Mutating a minibinder against a bacterial DUF3168 protein

The target is a bacterial DUF3168 domain-containing protein.

Target sequence: MSAYQTLKTVLENILPEGWGFKGYEPIDETPDAVTLTMKVRSVTRLPAAPLGGYQVTWVLTITTDLPSRESADPTLFDDLIDFLSVLDTDPSLSWLGWSNAEKVAAGEEFERLAYDITLITTTTKEEA

Starting minibinder sequence: SEEEEELIRKALEYLEEAKREGALIAPQNGNIIYVAASDDYIFRFVLDEDDELIEIEIKKKRR

Predicted complex (target, then binder):
Amino acid sequence: MSAYQTLKTVLENILPEGWGFKGYEPIDETPDAVTLTMKVRSVTRLPAAPLGGYQVTWVLTITTDLPSRESADPTLFDDLIDFLSVLDTDPSLSWLGWSNAEKVAAGEEFERLAYDITLITTTTKEEA
Amino acid sequence: SEEEEELIRKALEYLEEAKREGALIAPQNGNIIYVAASDDYIFRFVLDEDDELIEIEIKKKRR
């Protein structure tokens, strides 16, 4: 599997019960449950590495099916912390770093509460 | 056991394939972690400075 598909598989394997997962940025989908989505934000060449070394910045977005409701804020925050706790405490994920989680608005009219989690990974590819 | 040896041998084949396709890596205390996946498994490999395998974790994927 490629690096993209490998990270997708890792995240699917740790996904909390009842959450939805999208390995792409949805355009026309409204979630029916708390949903984690995954996209690449940027790729940067590693300045001290040989050619073929890249730092990839990913964004995981956690969103809720309960848009713009006062009671949704604490619920999604608790869900966020639970997910981040898995990333921090699972020994098999010691290699997977996250750096920041920011509250954002999601949906075509920005009607849903969401958090963007920044992941940073390194990818290397051997020369053929 | 022979079953364990065969699984490790297959896992090392996946590691070499992942290196060619674009591997996820992370440094760890002078070592390098490689992460790979197949249809049924997630692998975590730890290689030392001499590129010798010193640890392997094989996890069956949840469904």

All structures and binding changes described here are predictions of a computational model, not experimental observations.

The first variant combines K59M and R62D, and it is predicted to bind far more loosely than the starting design. The binder's Lys59 originally hydrogen-bonds to target Ser92, while its Arg62 rests against target Asn13 and hydrogen-bonds to the backbone of Asn13 and Leu15. Methionine lacks lysine's amino group, and aspartate is poorly suited to approaching backbone carbonyls, so either mutation could be costly. The variant has no reliable modelled pose, and the starting sequence remains the working design.

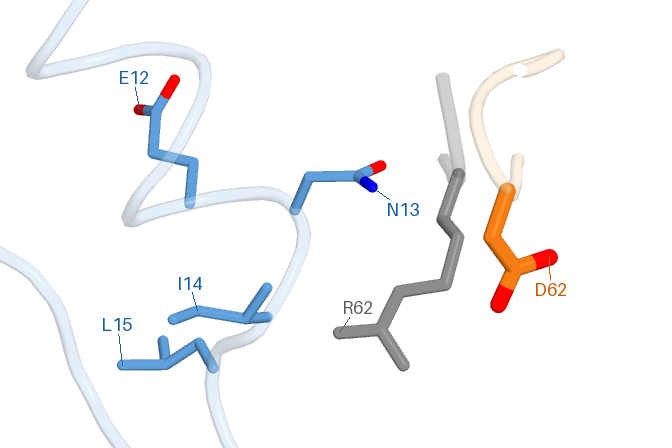
R62D overlaid on the earlier design's pose near target Asn13 and Leu15, with the old side chain gray, the new one orange and target residues blue. Each close-up shows one of several predicted models, with close polar atoms joined by dashes; some don't hold up in repeat predictions, and the text doesn't count them.

I would call the combination of I33L, F45I and R62K a predicted gain in binding. On the binder, Leu33 packs against target Trp95 as isoleucine did, and position 45 has no consistent contact before or after. Lys62 keeps the positive charge and the bonds to target Asn13, though not the bond to Leu15. Elsewhere, binder Glu21 gains contact with target Ser2, and binder Arg44 with target Ser92. No single mutation can be credited, and all three enter the working design.

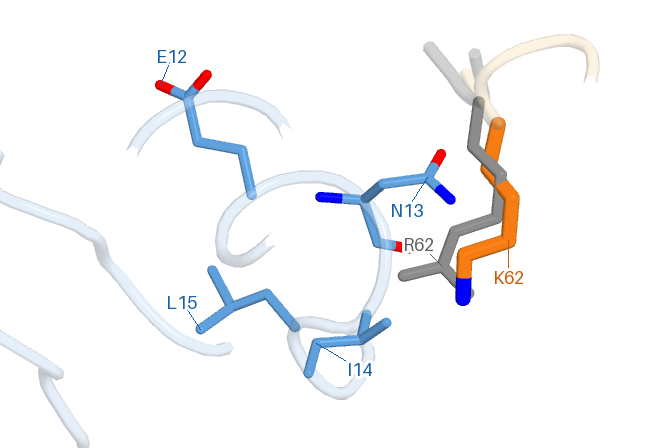
R62K beside target Glu12, Asn13, Ile14 and Leu15.

Once L24H and E57S are introduced, the binder is expected to be much weaker, and no dependable pose emerges. Its Leu24, in the first strand, lies against target Ala3, Thr6, Leu7 and Trp95, whereas its Glu57 only grazes target Ser92. A polar histidine ring in that largely nonpolar patch is the likelier cause. The working design is unchanged.

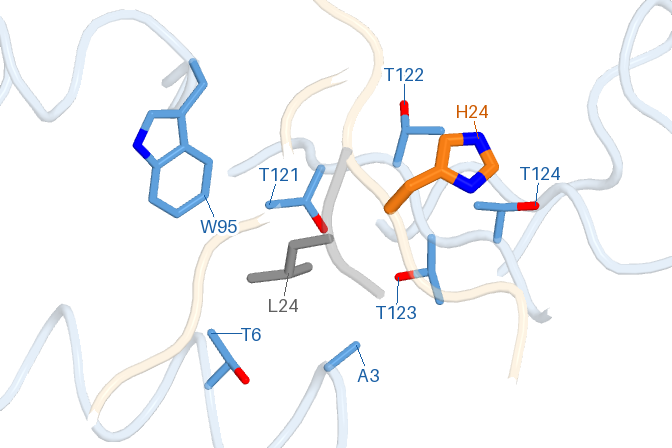
L24H overlaid on the earlier pose, with target Ala3, Thr6, Trp95 and Thr121 to Thr124.

With L33F and A36Q in place, the model has the binder holding the target far more loosely. In the binder's second strand, Leu33 contacts target Trp95 and Ala36 lies at the fringe of target Thr6. Both replacements are larger and may crowd the interface or the binder's own fold, but without a trustworthy pose this remains an inference. Neither is kept.

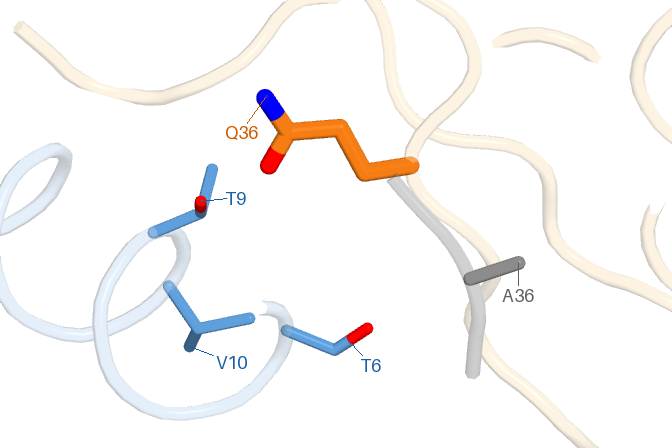
A36Q overlaid on the earlier pose near target Thr6, Thr9 and Val10.

As for K19Q with I42L, predicted binding is far looser, and the pair is dropped. Binder Gln19 keeps its backbone hydrogen bond to target Glu126 but loses the packing that lysine provided, along with a positive charge beside an acidic residue. In the binder's third strand, Leu42 still meets target Thr9 and Val10 but, unlike isoleucine, misses Asn13. A salt bridge from binder Lys59 to target Asp90 also disappears. These losses apparently outweigh new contacts with target Thr6 and Thr123.

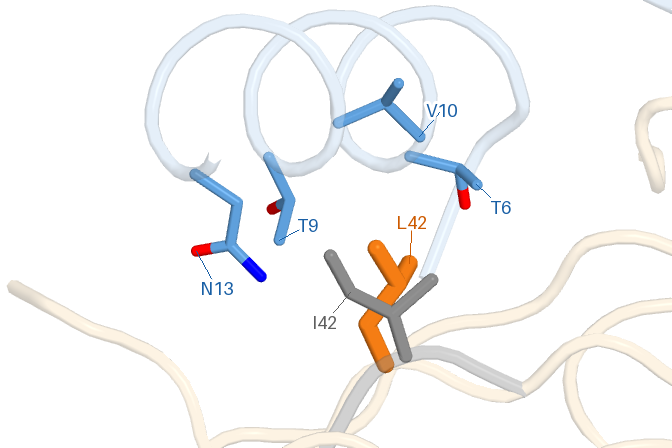
I42L beside target Thr6, Thr9, Val10 and Asn13.

I would count K19D with I42M as a large predicted loss, with no reliable pose. Aspartate puts a negative charge where the binder's lysine lay against target Glu126. Methionine replaces a β-branched residue, well suited to a strand, with a flexible chain opposite target Thr9, Val10 and Asn13. Either could be responsible, and the working design keeps Lys19 and Ile42.

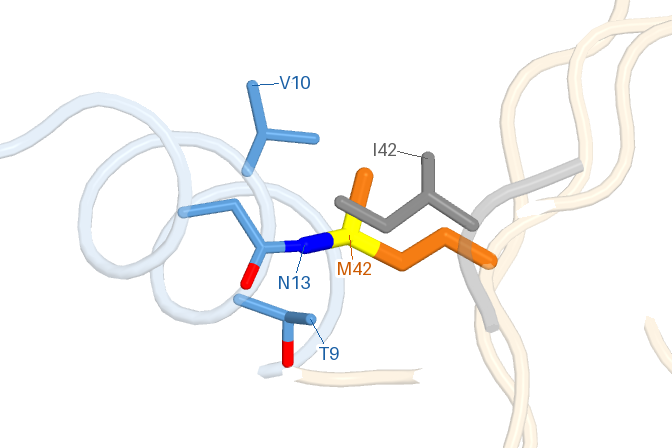
I42M beside target Thr9, Val10 and Asn13.

Introducing L33T and S38N makes the binder weaker in the prediction. Its Thr33 still touches target Trp95, but offers the indole ring a smaller, more polar surface. Its loop residue 38 merely brushes target Met1 in either form. Contacts also shift around target Ser92 and Trp95, and binder Glu21 loses its hold on target Ser2. The variant is set aside.

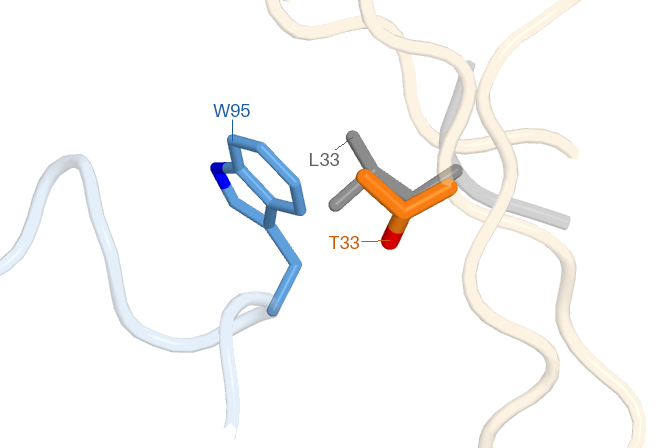
L33T beside target Trp95.

A binder carrying E21Q, I25Q and I42A is computed to bind much more loosely and finds no dependable pose. Its Glu21 had hydrogen-bonded to the backbone of target Met1 and Ser2, its Ile25 had packed against target Thr122 and Thr124, and its Ile42 had covered part of a target helix. The variant removes a charge and nonpolar surface together, so the cause cannot be singled out. The working design stands.

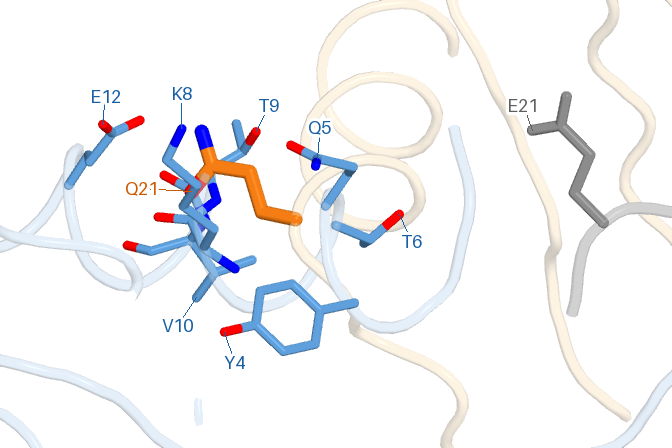
E21Q overlaid on the earlier pose, with target residues including Tyr4, Gln5, Thr6, Lys8 and Thr9.

Turning to E21V with L24Y, the model again gives far looser binding and no reliable pose. Valine's side chain cannot make the hydrogen bonds that binder Glu21 forms with the start of the target chain. Tyrosine at binder position 24, like histidine earlier, brings a flat ring with a polar group to the patch by target Leu7 and Trp95, which may suit leucine's shape better. Both mutations are discarded.

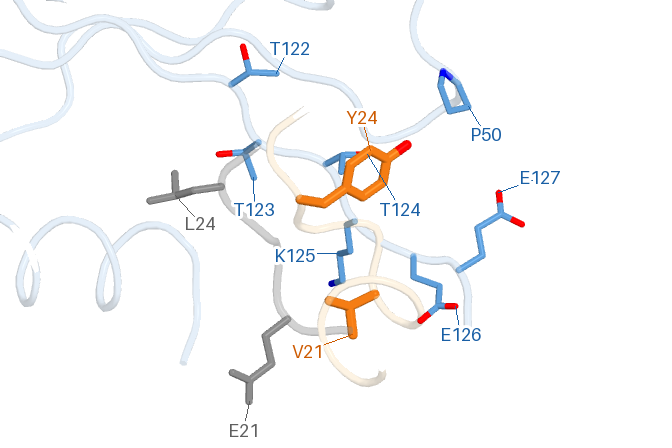
L24Y and E21V overlaid on the earlier pose, with target Pro50 and Thr122 to Glu127.

I would rate A18G, V35W and A37S together as a heavy loss in predicted binding. Binder Val35 packs against target Trp95, where a second tryptophan may not fit. Serine adds polarity where binder Ala37 meets target Thr9, and glycine may loosen the binder's helix at position 18, which hardly reaches target Met1. No credible pose is available to separate these possibilities, and none of the mutations is kept.

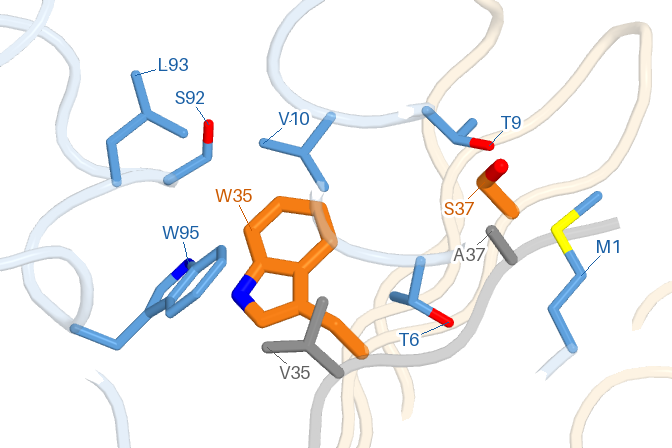
V35W and A37S overlaid on the earlier pose, with target residues including Thr6, Thr9 and Trp95.

Once K19E and E21A are made, the binder becomes a far weaker one in the model. Its Glu19 retains the backbone bond to target Glu126, but loses the packing and brings two negative charges close together. Its Ala21 loses the hydrogen bonds to target Met1 and Ser2. Small gains at target Met1 and Leu15 do not appear to compensate, so the working design stays as it is.

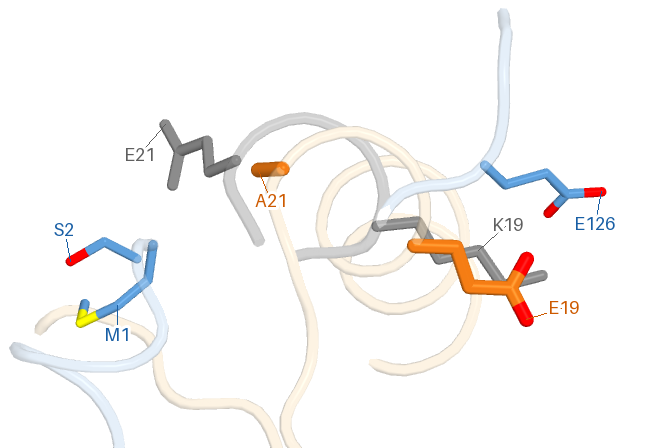
K19E and E21A beside target Met1, Ser2 and Glu126.

With E21Y and K60T, the binder is expected to bind much more loosely. Its Tyr21 only skims target Ser2 and Ala3, without the hydrogen bonds that glutamate made. Its position 60 goes from no consistent contact to a faint one with target Asn13. The lost bonds are the more evident explanation, and the variant is not carried forward.

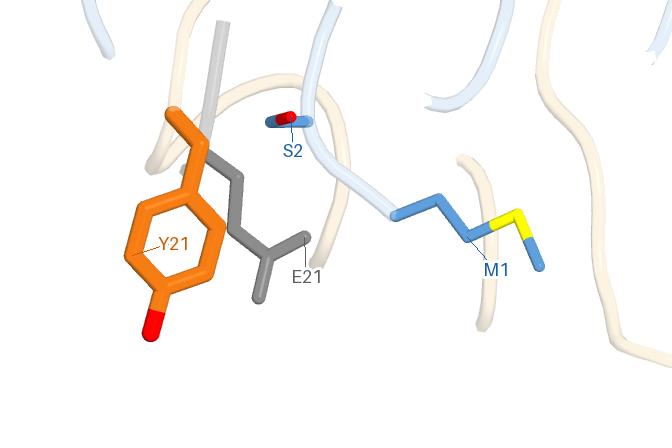
E21Y beside target Met1 and Ser2.

For I25Y with K59F, the prediction is tighter binding. Binder Tyr25 keeps isoleucine's backbone bond to target Thr122 and its packing on Thr122 and Thr124. It also reaches target Leu51 and Thr123 and hydrogen-bonds to the backbone of Gly52, as suits a long ring tipped with a hydroxyl. Binder Phe59 trades polar bonds to target Asp90 and Ser92 for packing against Pro91 and Ser92. Binder Pro27 and Tyr34 now meet target Pro50 and Leu51, respectively, although some contact with target Thr9 and Asn13 is lost. The broader packing plausibly explains the gain, and both mutations join the working design.

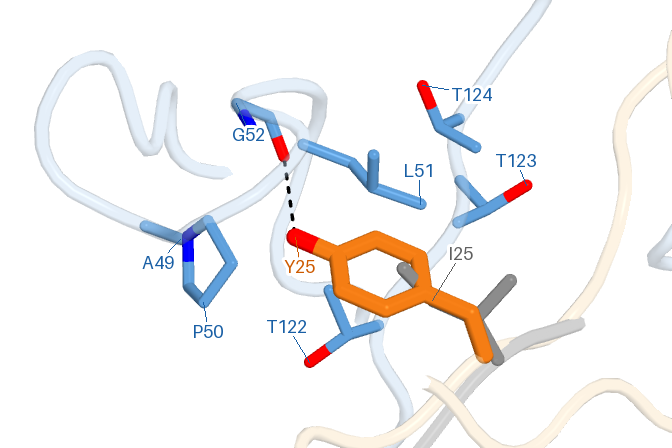
I25Y beside target Ala49 to Gly52 and Thr122 to Thr124.

I would call Y14A with R44N a predicted improvement. Binder position 14, in the helix, has no consistent target contact with either residue. Binder Arg44 had hydrogen-bonded to target Ser94 and rested on Trp95, while the shorter Asn44 bonds to the backbone of Ser92 instead. Binder Val35 gains packing on target Thr6, but contacts with target Ser2, Thr9 and Asp90 are lost. This mixed exchange does not clearly explain the gain. The variant becomes the working design.

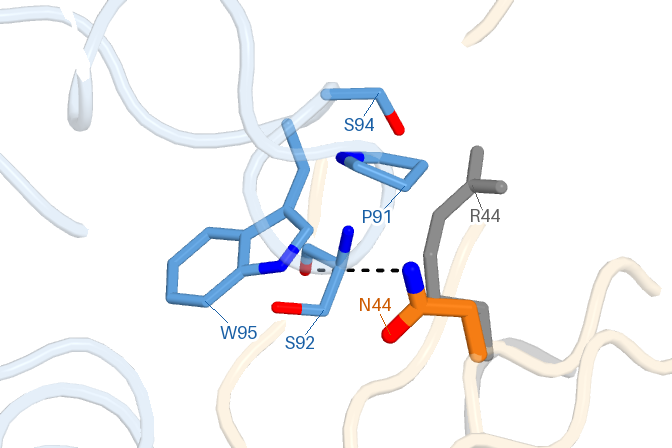
R44N beside target Pro91, Ser92, Ser94 and Trp95.

Once A18N and L33I are introduced, the binder is computed to be about as strong as before. Its Asn18 packs against target Met1 and hydrogen-bonds to that residue's backbone, where alanine scarcely reached. Its Ile33 contacts target Trp95 as leucine did. Binder Tyr34 and Lys61 lose their packing on target Leu51 and Thr9, perhaps offsetting the new bond. The working design retains Ala18 and Leu33.

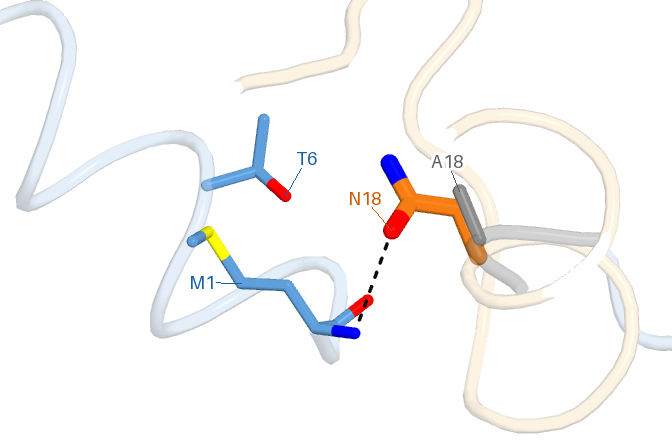
A18N beside target Met1 and Thr6.

With E21Q and V35A, predicted binding is far looser and the pose is uncertain. Glutamine resembles the binder's Glu21 in shape but is neutral, and so may bond less well to the backbone of target Met1 and Ser2. Alanine removes the branches with which binder Val35 spans target Thr6 and Trp95. Neither mutation is kept.

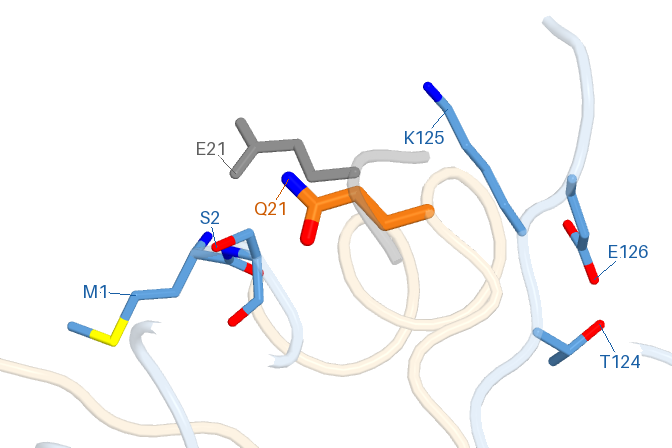
E21Q overlaid on the earlier pose, with target Met1, Ser2 and Thr124 to Glu126.

As for Y34F with F59W, the model gives much looser binding and no trustworthy pose. Binder Tyr34, which packs on target Leu51, loses only its hydroxyl, while binder position 59 takes a larger ring opposite target Pro91 and Ser92. Tryptophan may be too bulky there, but the known contacts do not account for so large a loss. The working design is unchanged.

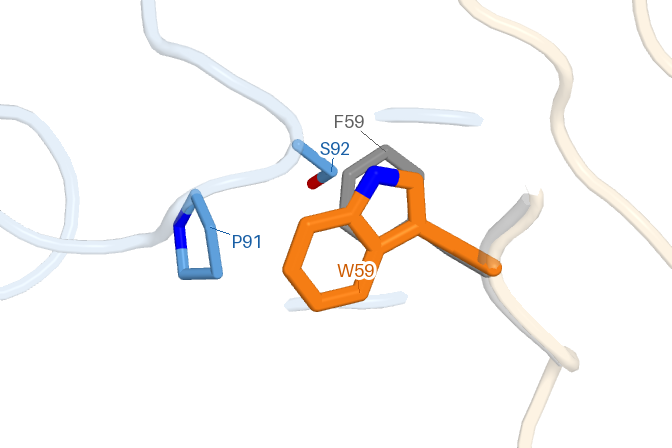
F59W overlaid on the earlier pose near target Pro91 and Ser92.

I would judge V35T with K62E a large predicted loss, again without a reliable pose. Threonine matches valine's shape but puts a hydroxyl into the binder's contact with target Thr6 and Trp95. Binder Lys62 now bonds to target Asn13 only through its backbone, which glutamate could also do, so any harm at this position may come from the reversed charge. Both are discarded.

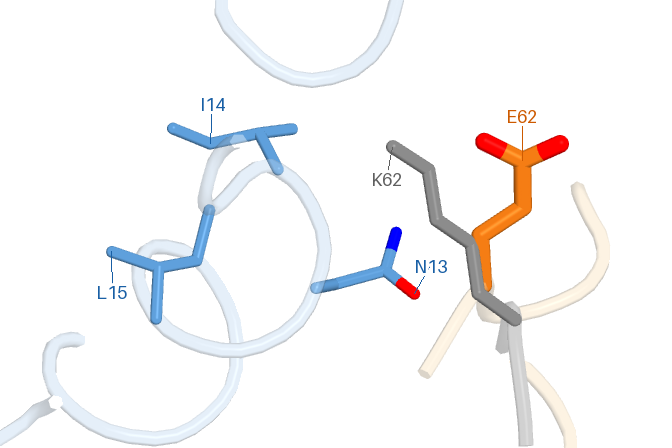
K62E overlaid on the earlier pose near target Asn13, Ile14 and Leu15.

The best design overall carries Y14A, I25Y, I33L, R44N, F45I, K59F and R62K. It is predicted to bind far better than the starting design, and its modelled interface is a confident one.

Final sequence: SEEEEELIRKALEALEEAKREGALYAPQNGNILYVAASDDYIFNIVLDEDDELIEIEIFKKKR

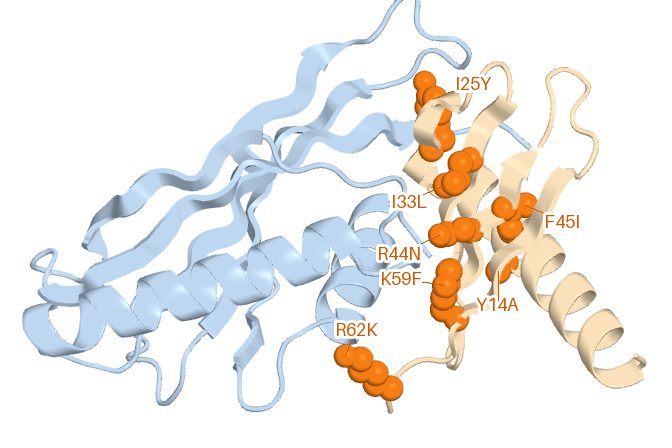
The final complex, with the target pale blue, the binder pale orange and side chains that differ from the start as orange spheres.

Because every variant changes several residues, preferences at single positions remain inferences. The predictions favor a binder whose Ala23 and Tyr25 pair through their backbones with the target strand from Thr122 to Thr124, with the tyrosine ring extending to target Leu51 and Gly52. Binder Ile32 and Tyr34 add packing at that loop. Beside this strand, the surface formed by the target's first helix and Trp95 favors medium-sized aliphatic side chains: Leu24, leucine or isoleucine at 33, Val35 and Ile42. Variants with rings, polar groups or alanine at these binder positions fare worse, as do those with leucine or methionine at 42.

Around the edges, the predictions favor binder Glu21 at the backbone of target Met1 and Ser2, and binder Lys19 against target Glu126. They also favor binder Phe59 and Asn44 at the target loop containing Pro91 and Ser92, and a basic binder residue 62 near target Asn13. The changes to avoid are replacing Glu21 or Lys19, making position 62 acidic, and putting methionine or tryptophan at 59, since each appears only in variants predicted to bind far more weakly.